# Editing an antibody against Glutaredoxin 1

The surface this antibody covers on Glutaredoxin 1 from Faunimonas pinastri is built from helices. One stretch, early in the sequence, sets a lysine and an arginine beside an asparagine and a greasy patch of leucine and methionine. Another, near the C-terminus, mixes acidic side chains with hydrophobic and other polar ones.

All structures and binding outcomes here are predicted rather than measured.

Target sequence: MANFRVYGFETCPFCKRALNMLLLDGATIDYVKLPTLEERTAWMDERGFVDGDRTFPKVYLVDKEQEVLIGGSDALELYLHTQRAIDEQIAA

Starting antibody Fv: VH: EVQLQQFGAELVKPGASVKISCKASGYTFTNYIMDWVKQSHGKSLEWIGDINPSKSYTVYNQKFKGKATLTVDKSSSTAYMELRSLTSEDTAIYYCARFQFMTFAHWGQGTSVTVSS VL: DIVMTQSPSSLSVSAGEKVTMSCKSSQSLYNSFLAFDYWAWYQQKPGQPPKLLISGDEEQYSGVPDRFTGSGSGTDFTLTISSVQAEDLAVYYCQNYYNFRYTFGAGTKLELK

Predicted structure:
């Protein structure tokens, strides 16, 4: 079962970095590729992203078919850091 | 442009504490993790820990737990590191660095801490 | 922790020469899913903070001259300077970032003669 879903495309550098961070975290990843500009544009329109938020990747936390938006690669980095910090407190 | 401003040199006595600062500009302070790195004279770089400035979550290198405390002031976009119970082994240059994509592309100029016995 | 071992500890070369320096990790830094390694190289000139040069995801960093290249895979990594300039006088550090425990090599000091 996937813990995270990443919407992106193969030539996207920030998508690669997001996948990297998730792999290092040991996460289960569902990578949904939108290879053409037309598909990416349609996907963004359908989801209501506007202006500066029309970027990839879009990373979601997944629980039983439900998606909760984390954000892009920078937001994911902060999210994963928070999880590590919490884990460190429990282990200490 | 991203800038991390550190100042000065600190001359301190053994047993004391010191708090050094790192003022960030040129980006949204709360969107990026801030890291701290130690460099002793003639030695390599050692990662101390980092802080997520949005909610002050911290992760420490085990070697520095109890030695270093990382905090932020969001209103001034400033990160702080406090070193306590100073000994001669704490004499070093201390850098702040902005973390992105698991590397450190932006560094402060460093604060030199000298512990004189 | 992953130990990063650099060699040689120092190099003395003439301007214009090609220089290589080595970094070995105590375990593999390779990610087969995305086909890259979790390493980075930093340059530190006297009196300055470290400067990120290049990393294993092969991203070119701003202000880094083309004469600097990084290579290697698994446990063996190399920084190459194709034609050394006077301004390259520095200590060079390799770093692992494989497991969120950022460790650095002891450095290779480059001197010009």

Antibody residues carry HC or LC for the heavy or light chain, and residues without a prefix belong to the target. Numbering runs sequentially along each chain. Each mutant is built on, and compared with, the best design so far, called the reference.

## LC Y38R + LC E59P

The predicted verdict on LC Y38R + LC E59P is that it destabilizes binding. In the starting design, LC Y38 in CDR-L1 hydrogen-bonds to target N20 and rests against N20 and L24, while LC E59 in CDR-L2 only grazes R17.

The mutant cannot be placed reliably on the target. Trading an aromatic ring for a charge beside a leucine may be costly, but the proline could also distort its loop. Neither edit is kept.

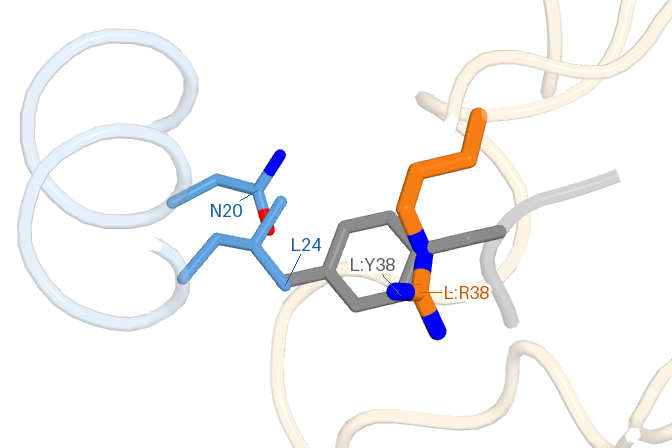
LC Y38R, with the old side chain in gray, the new one in orange and target N20 and L24 in blue. Here and below, any dashes link polar atoms that lie close in one sampled model; the discussion ignores those that don't recur across predictions.

## HC Y32W + LC Y38L

Introduced together, HC Y32W + LC Y38L compromise the predicted affinity. HC Y32 in CDR-H1 lies against target D74 and hydrogen-bonds to it, much as LC Y38 does with N20. Both edits remove a hydroxyl, so lost hydrogen bonds are a plausible cause, though there is no dependable model of the new contacts. The starting design remains the reference.

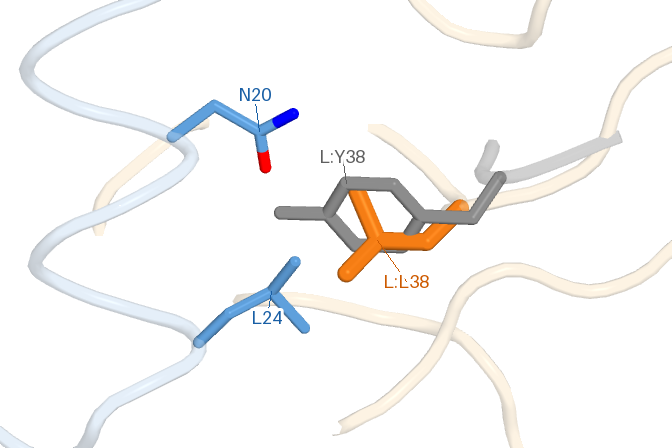
LC Y38L beside target N20 and L24.

## LC D57Q

LC D57Q is expected to weaken binding. The aspartate, in CDR-L2, forms a salt bridge with target R17, and glutamine is longer and uncharged. The mutant's placement is uncertain, but the result suggests that negative charge near R17 is useful. The aspartate stays.

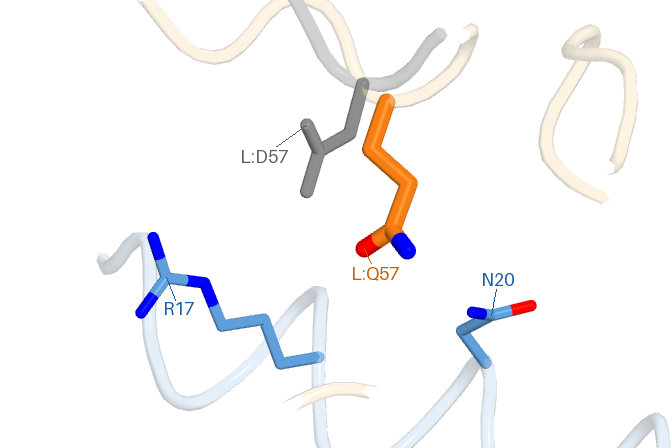
LC D57Q with target R17 and N20.

## LC F36L + LC E59D

The LC F36L + LC E59D mutant should bind the target about as well as the reference does. In CDR-L1, LC F36 leans on target N20, whereas the leucine leans on K16. The shorter acid at LC 59 gives up a glancing touch with R17. One packing contact seems to stand in for another, and the pair is not carried forward.

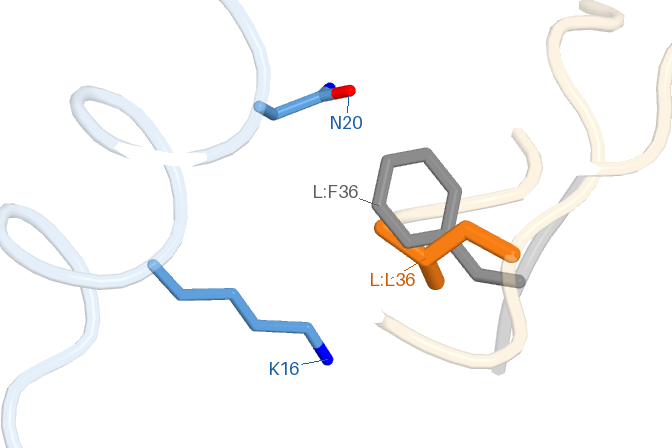
LC F36L near target K16 and N20.

## LC F33Y + LC D37N

Versus the reference, LC F33Y + LC D37N is probably the stronger binder. Both edits sit in CDR-L1. The tyrosine covers target L23 as the phenylalanine did, and LC 37 has no lasting contact with the target in either form.

Elsewhere, a salt bridge appears between LC R101 and target E88. The local contacts do not explain the gain, and neither edit can take the credit alone. This mutant becomes the reference.

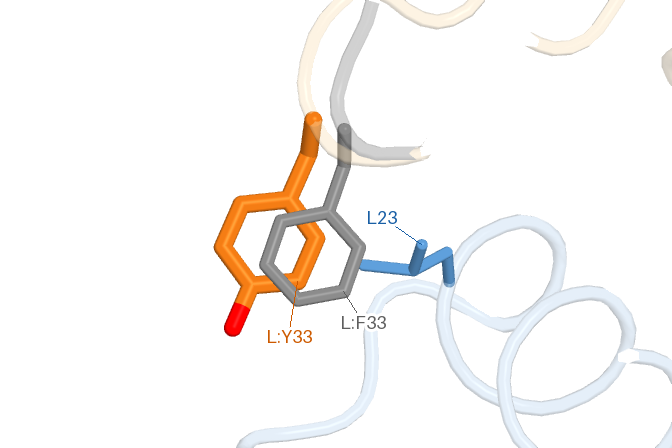
LC F33Y next to target L23.

## HC M102I + LC L34E

For HC M102I + LC L34E, the computed verdict is roughly neutral for binding. HC M102 in CDR-H3 nestles against target M21 and L24, and its backbone hydrogen-bonds to E77. The isoleucine meets N20 instead. In CDR-L1, LC L34 covers L19, N20 and L23, whereas the glutamate merely brushes L19 and N20.

HC F99 also loses its contact with E77. However, HC F101 picks up M21 and L24 and a backbone hydrogen bond to R17, which may offset the losses by keeping the greasy patch covered. The reference is unchanged.

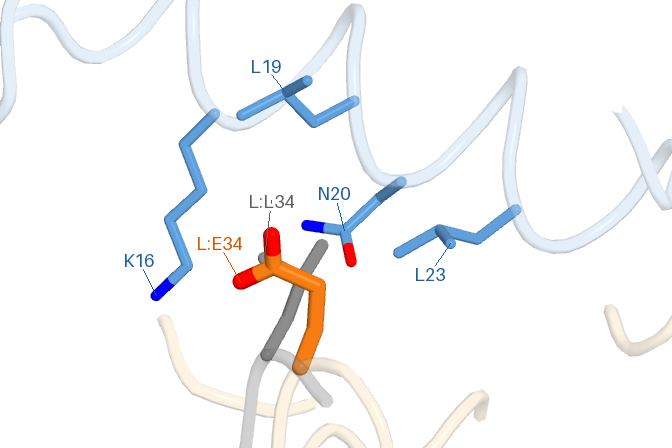
LC L34E with target K16, L19, N20 and L23.

## HC Y57T + LC F100Y

With HC Y57T + LC F100Y in the binder, modelled affinity is about conserved. HC Y57 in CDR-H2 lies across target T82 and A85, which the smaller threonine hardly reaches. In CDR-L3, the new LC Y100 keeps the phenylalanine's contacts with L24 and R84 and adds a hydrogen bond to the backbone of M21.

The salt bridge from LC R101 to E88 disappears. Gains and losses may cancel, and neither edit is adopted.

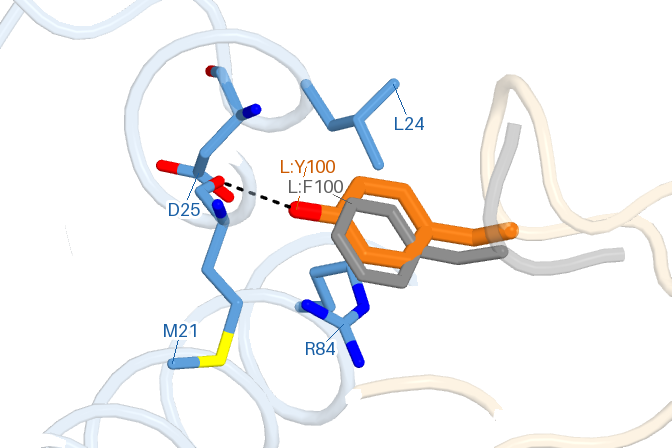
LC F100Y among target M21, L24, D25 and R84.

## LC N31R

LC N31R is expected to reduce binding. This CDR-L1 asparagine hydrogen-bonds to target N20 in the starting design, but only skims L23 in the current reference. So light a contact hardly explains the loss, and the mutant has no trustworthy bound structure. A long, charged arginine may simply fit poorly beside the leucine patch. The edit is dropped.

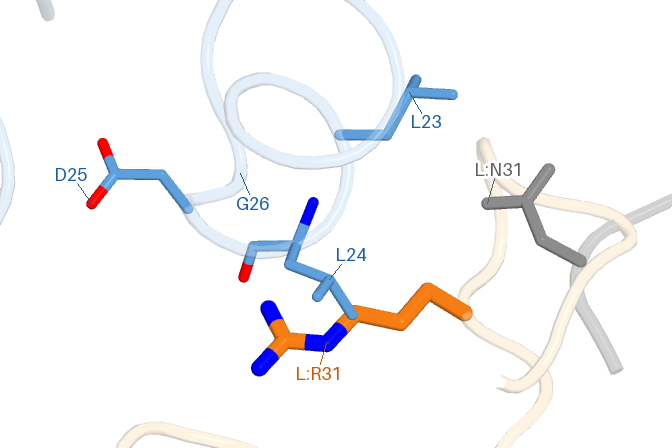
LC N31R, with the mutant laid onto the earlier design's pose, near target L23, L24, D25 and G26.

## HC K55N

The HC K55N mutant should bind the target more avidly than the reference. The lysine in CDR-H2 makes no consistent contact, while the asparagine hydrogen-bonds to target T82, already a partner of HC N52. Nearby, HC V59 gains a contact with R84.

A short, neutral amide appears well matched to the threonine, and it has less flexibility to lose on binding than lysine does. The edit joins the reference.

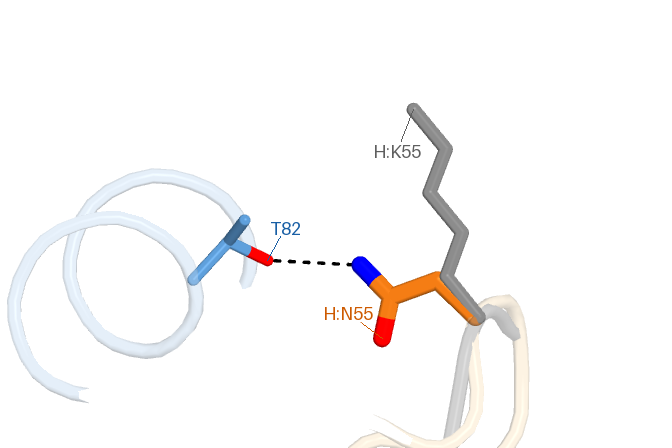
HC K55N and target T82.

## HC N52E + LC Y38L

The prediction for HC N52E + LC Y38L is a strong destabilization of binding. The edits replace hydrogen-bonding residues on both sides of the interface: HC N52 in CDR-H2, which pairs with target T82, and LC Y38, which pairs with N20 and also touches L24.

No convincing bound arrangement emerges. Disturbing both helical stretches at once could explain the large drop, though each edit's share is unknown. Both are discarded.

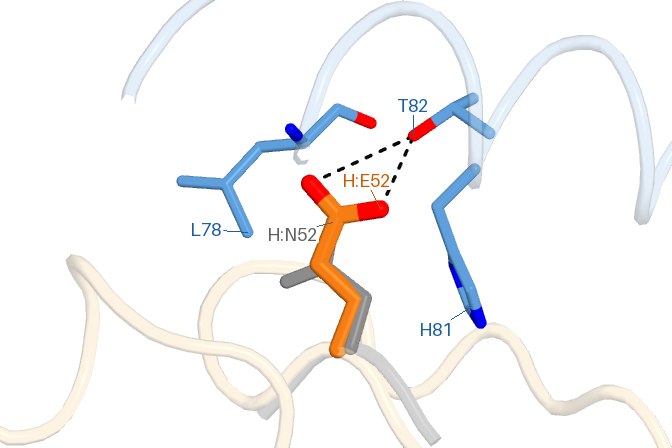
HC N52E with target L78, H81 and T82.

## HC Y32H + HC I33L

Compared with the reference, HC Y32H + HC I33L is predicted to be the stronger binder. In CDR-H1, the histidine stays against target D74 but lacks the tyrosine's hydrogen bond. The leucine keeps the isoleucine's contacts with L78 and H81 and lets go of E77.

These losses do not account for an improvement. A smaller ring and a differently branched neighbor might let the loop settle more comfortably. Both edits pass into the reference.

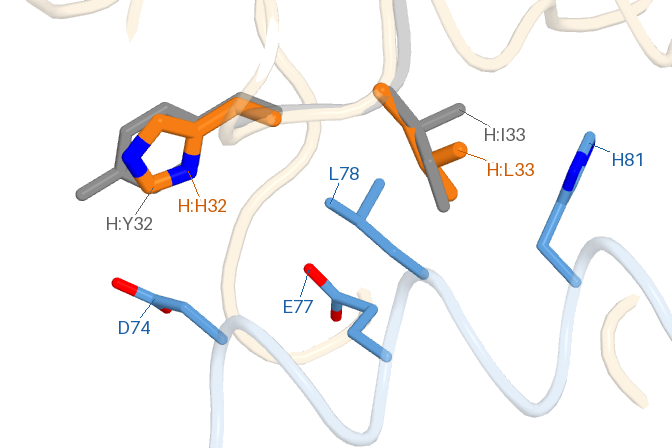
HC Y32H + HC I33L facing target D74, E77, L78 and H81.

## LC E58D

The modelled verdict on LC E58D is essentially neutral for binding. In the current reference, LC E58 in CDR-L2 forms a salt bridge with target R17. The shorter aspartate loses it, and LC E59 takes over. Neighboring acids in this loop seem able to cover for one another. The reference keeps LC E58.

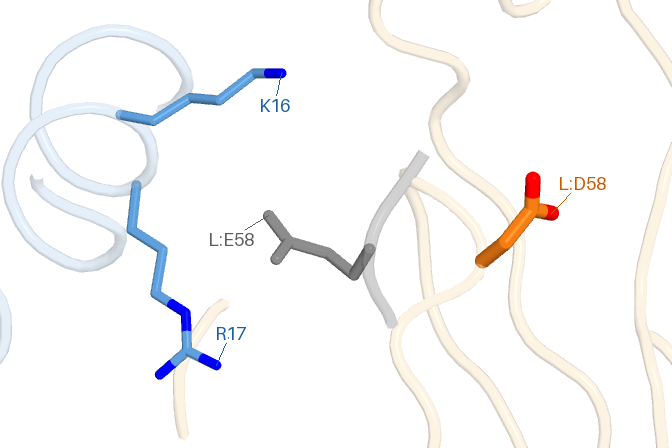
LC E58D near target K16 and R17.

## HC Q100R

Placed in the binder, HC Q100R gives a predicted affinity that is little changed. The CDR-H3 glutamine only grazes target D74 and E77, whereas arginine forms a salt bridge with D74. HC F101 also gains contacts with S73 and D74, and LC D57 pairs with R17.

The added contacts bring no clear benefit, perhaps because pairing charges means stripping water from them. The edit is not retained.

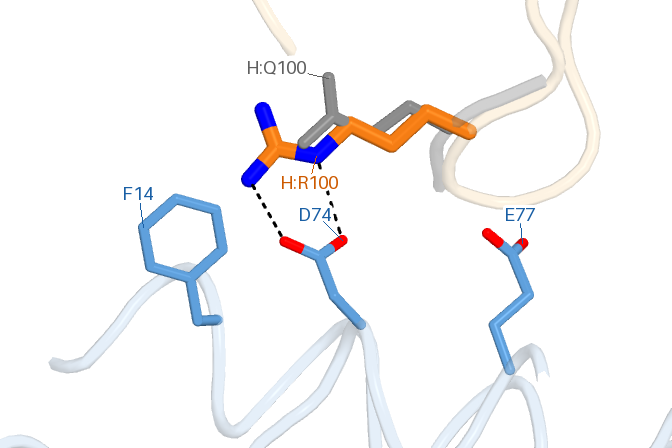
HC Q100R with target F14, D74 and E77.

## HC Q100R + HC M102G

HC Q100R + HC M102G is expected to leave binding about as it is. The arginine again pairs with target D74 and now also rests on F14, while HC F101 reaches S73. Glycine gives up the methionine's packing against M21 and L24 and its backbone hydrogen bond, keeping only a faint touch with E77.

Since HC Q100R alone is also neutral, the methionine appears dispensable, at least with the arginine present. The reference stays as it is.

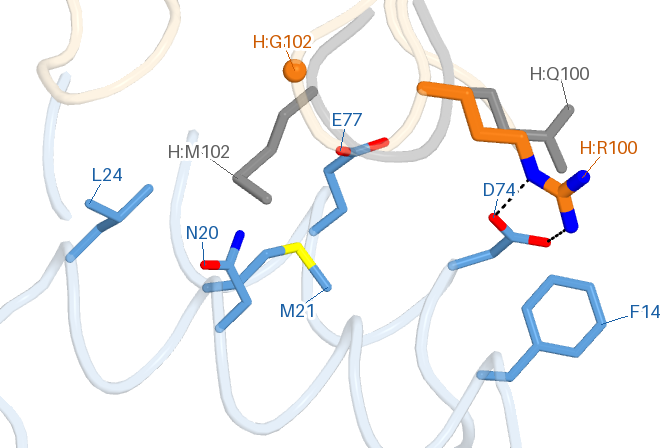
HC Q100R + HC M102G with target F14, N20, M21, L24, D74 and E77.

## LC L34G

The LC L34G mutant should bind the target less avidly than the reference. Leucine spans target L19, N20 and L23, and glycine holds none of them. The loss spreads along CDR-L1, as LC F36 leaves K16 and LC Y38 loses both its hydrogen bond and its packing with N20.

New contacts from LC D57 to R17, LC N99 to R84 and LC F100 to L80 apparently do not compensate. Glutamate is tolerated here in an earlier paired edit, so the trouble may be a loop loosened by glycine more than lost hydrophobicity. The leucine is kept.

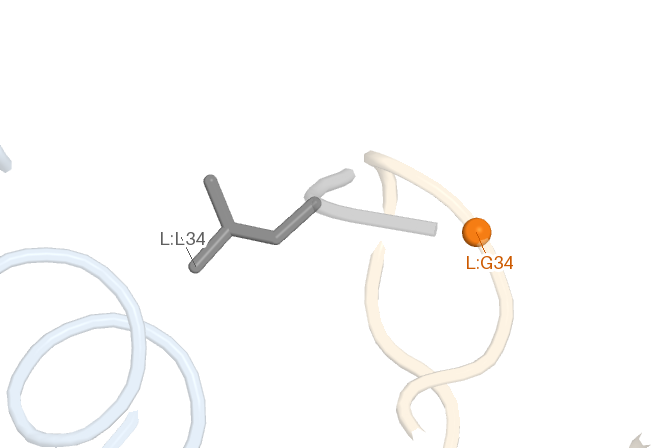
LC L34G, with the old binder laid onto the new pose.

## HC L33R

Versus the reference, HC L33R is predicted to be the weaker binder by far. The CDR-H1 leucine sits against target L78 and H81, while arginine brings its positive charge close to target R84. HC V59 loses its contact with R84, and HC F101 loses its backbone hydrogen bond to E77, although HC D50 gains packing against H81. Charge repulsion on top of lost hydrophobic packing is the likely cause, and the edit is rejected.

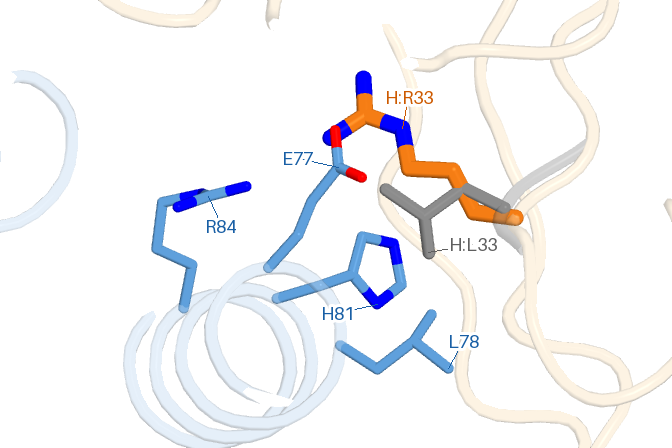
HC L33R with target E77, L78, H81 and R84.

## The resulting design

The best design carries LC F33Y + LC D37N, HC K55N and HC Y32H + HC I33L. It is predicted to bind far better than the starting antibody, with moderate confidence in the modelled interface.

Final sequence: VH: EVQLQQFGAELVKPGASVKISCKASGYTFTNHLMDWVKQSHGKSLEWIGDINPSNSYTVYNQKFKGKATLTVDKSSSTAYMELRSLTSEDTAIYYCARFQFMTFAHWGQGTSVTVSS VL: DIVMTQSPSSLSVSAGEKVTMSCKSSQSLYNSYLAFNYWAWYQQKPGQPPKLLISGDEEQYSGVPDRFTGSGSGTDFTLTISSVQAEDLAVYYCQNYYNFRYTFGAGTKLELK

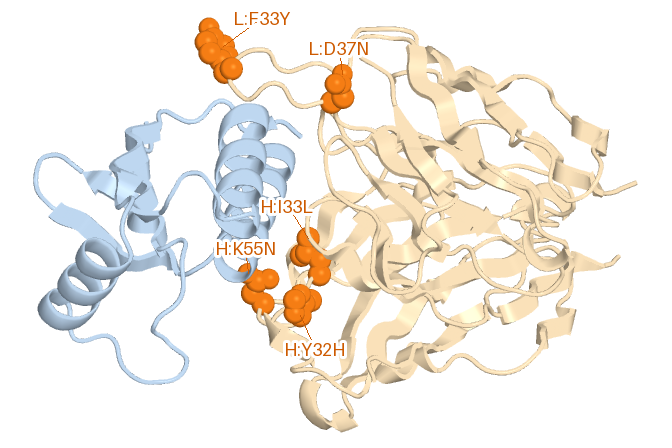
The whole final complex, with the target in pale blue, the binder in pale orange and side chains that differ from the start as orange spheres.

## What this target wants from a binder

On the C-terminal stretch, the predictions favor an aliphatic side chain at HC 33 against L78 and H81, and short amides at HC 52 and HC 55 for hydrogen bonds to T82. Around them, HC H32 meets D74, HC D50 hydrogen-bonds to H81 and HC K65 pairs with E88. HC F101 links the two stretches, touching F14 and R17 while its backbone bonds to E77.

On the early stretch, the models favor an acid in CDR-L2 within reach of R17, a substantial side chain such as leucine at LC 34, and aromatic rings at LC 98 and LC 100 over L24. Tyrosine at LC 38, bonded to N20, looks worth keeping: every mutant replacing it is predicted to bind worse, though each also carries another edit.

The predictions argue against arginine at HC 33 or LC 31, glycine at LC 34 and glutamine in place of the acid at LC 57. They also caution against judging an edit by its new contacts alone, since an extra salt bridge to D74 leaves predicted binding about where it was.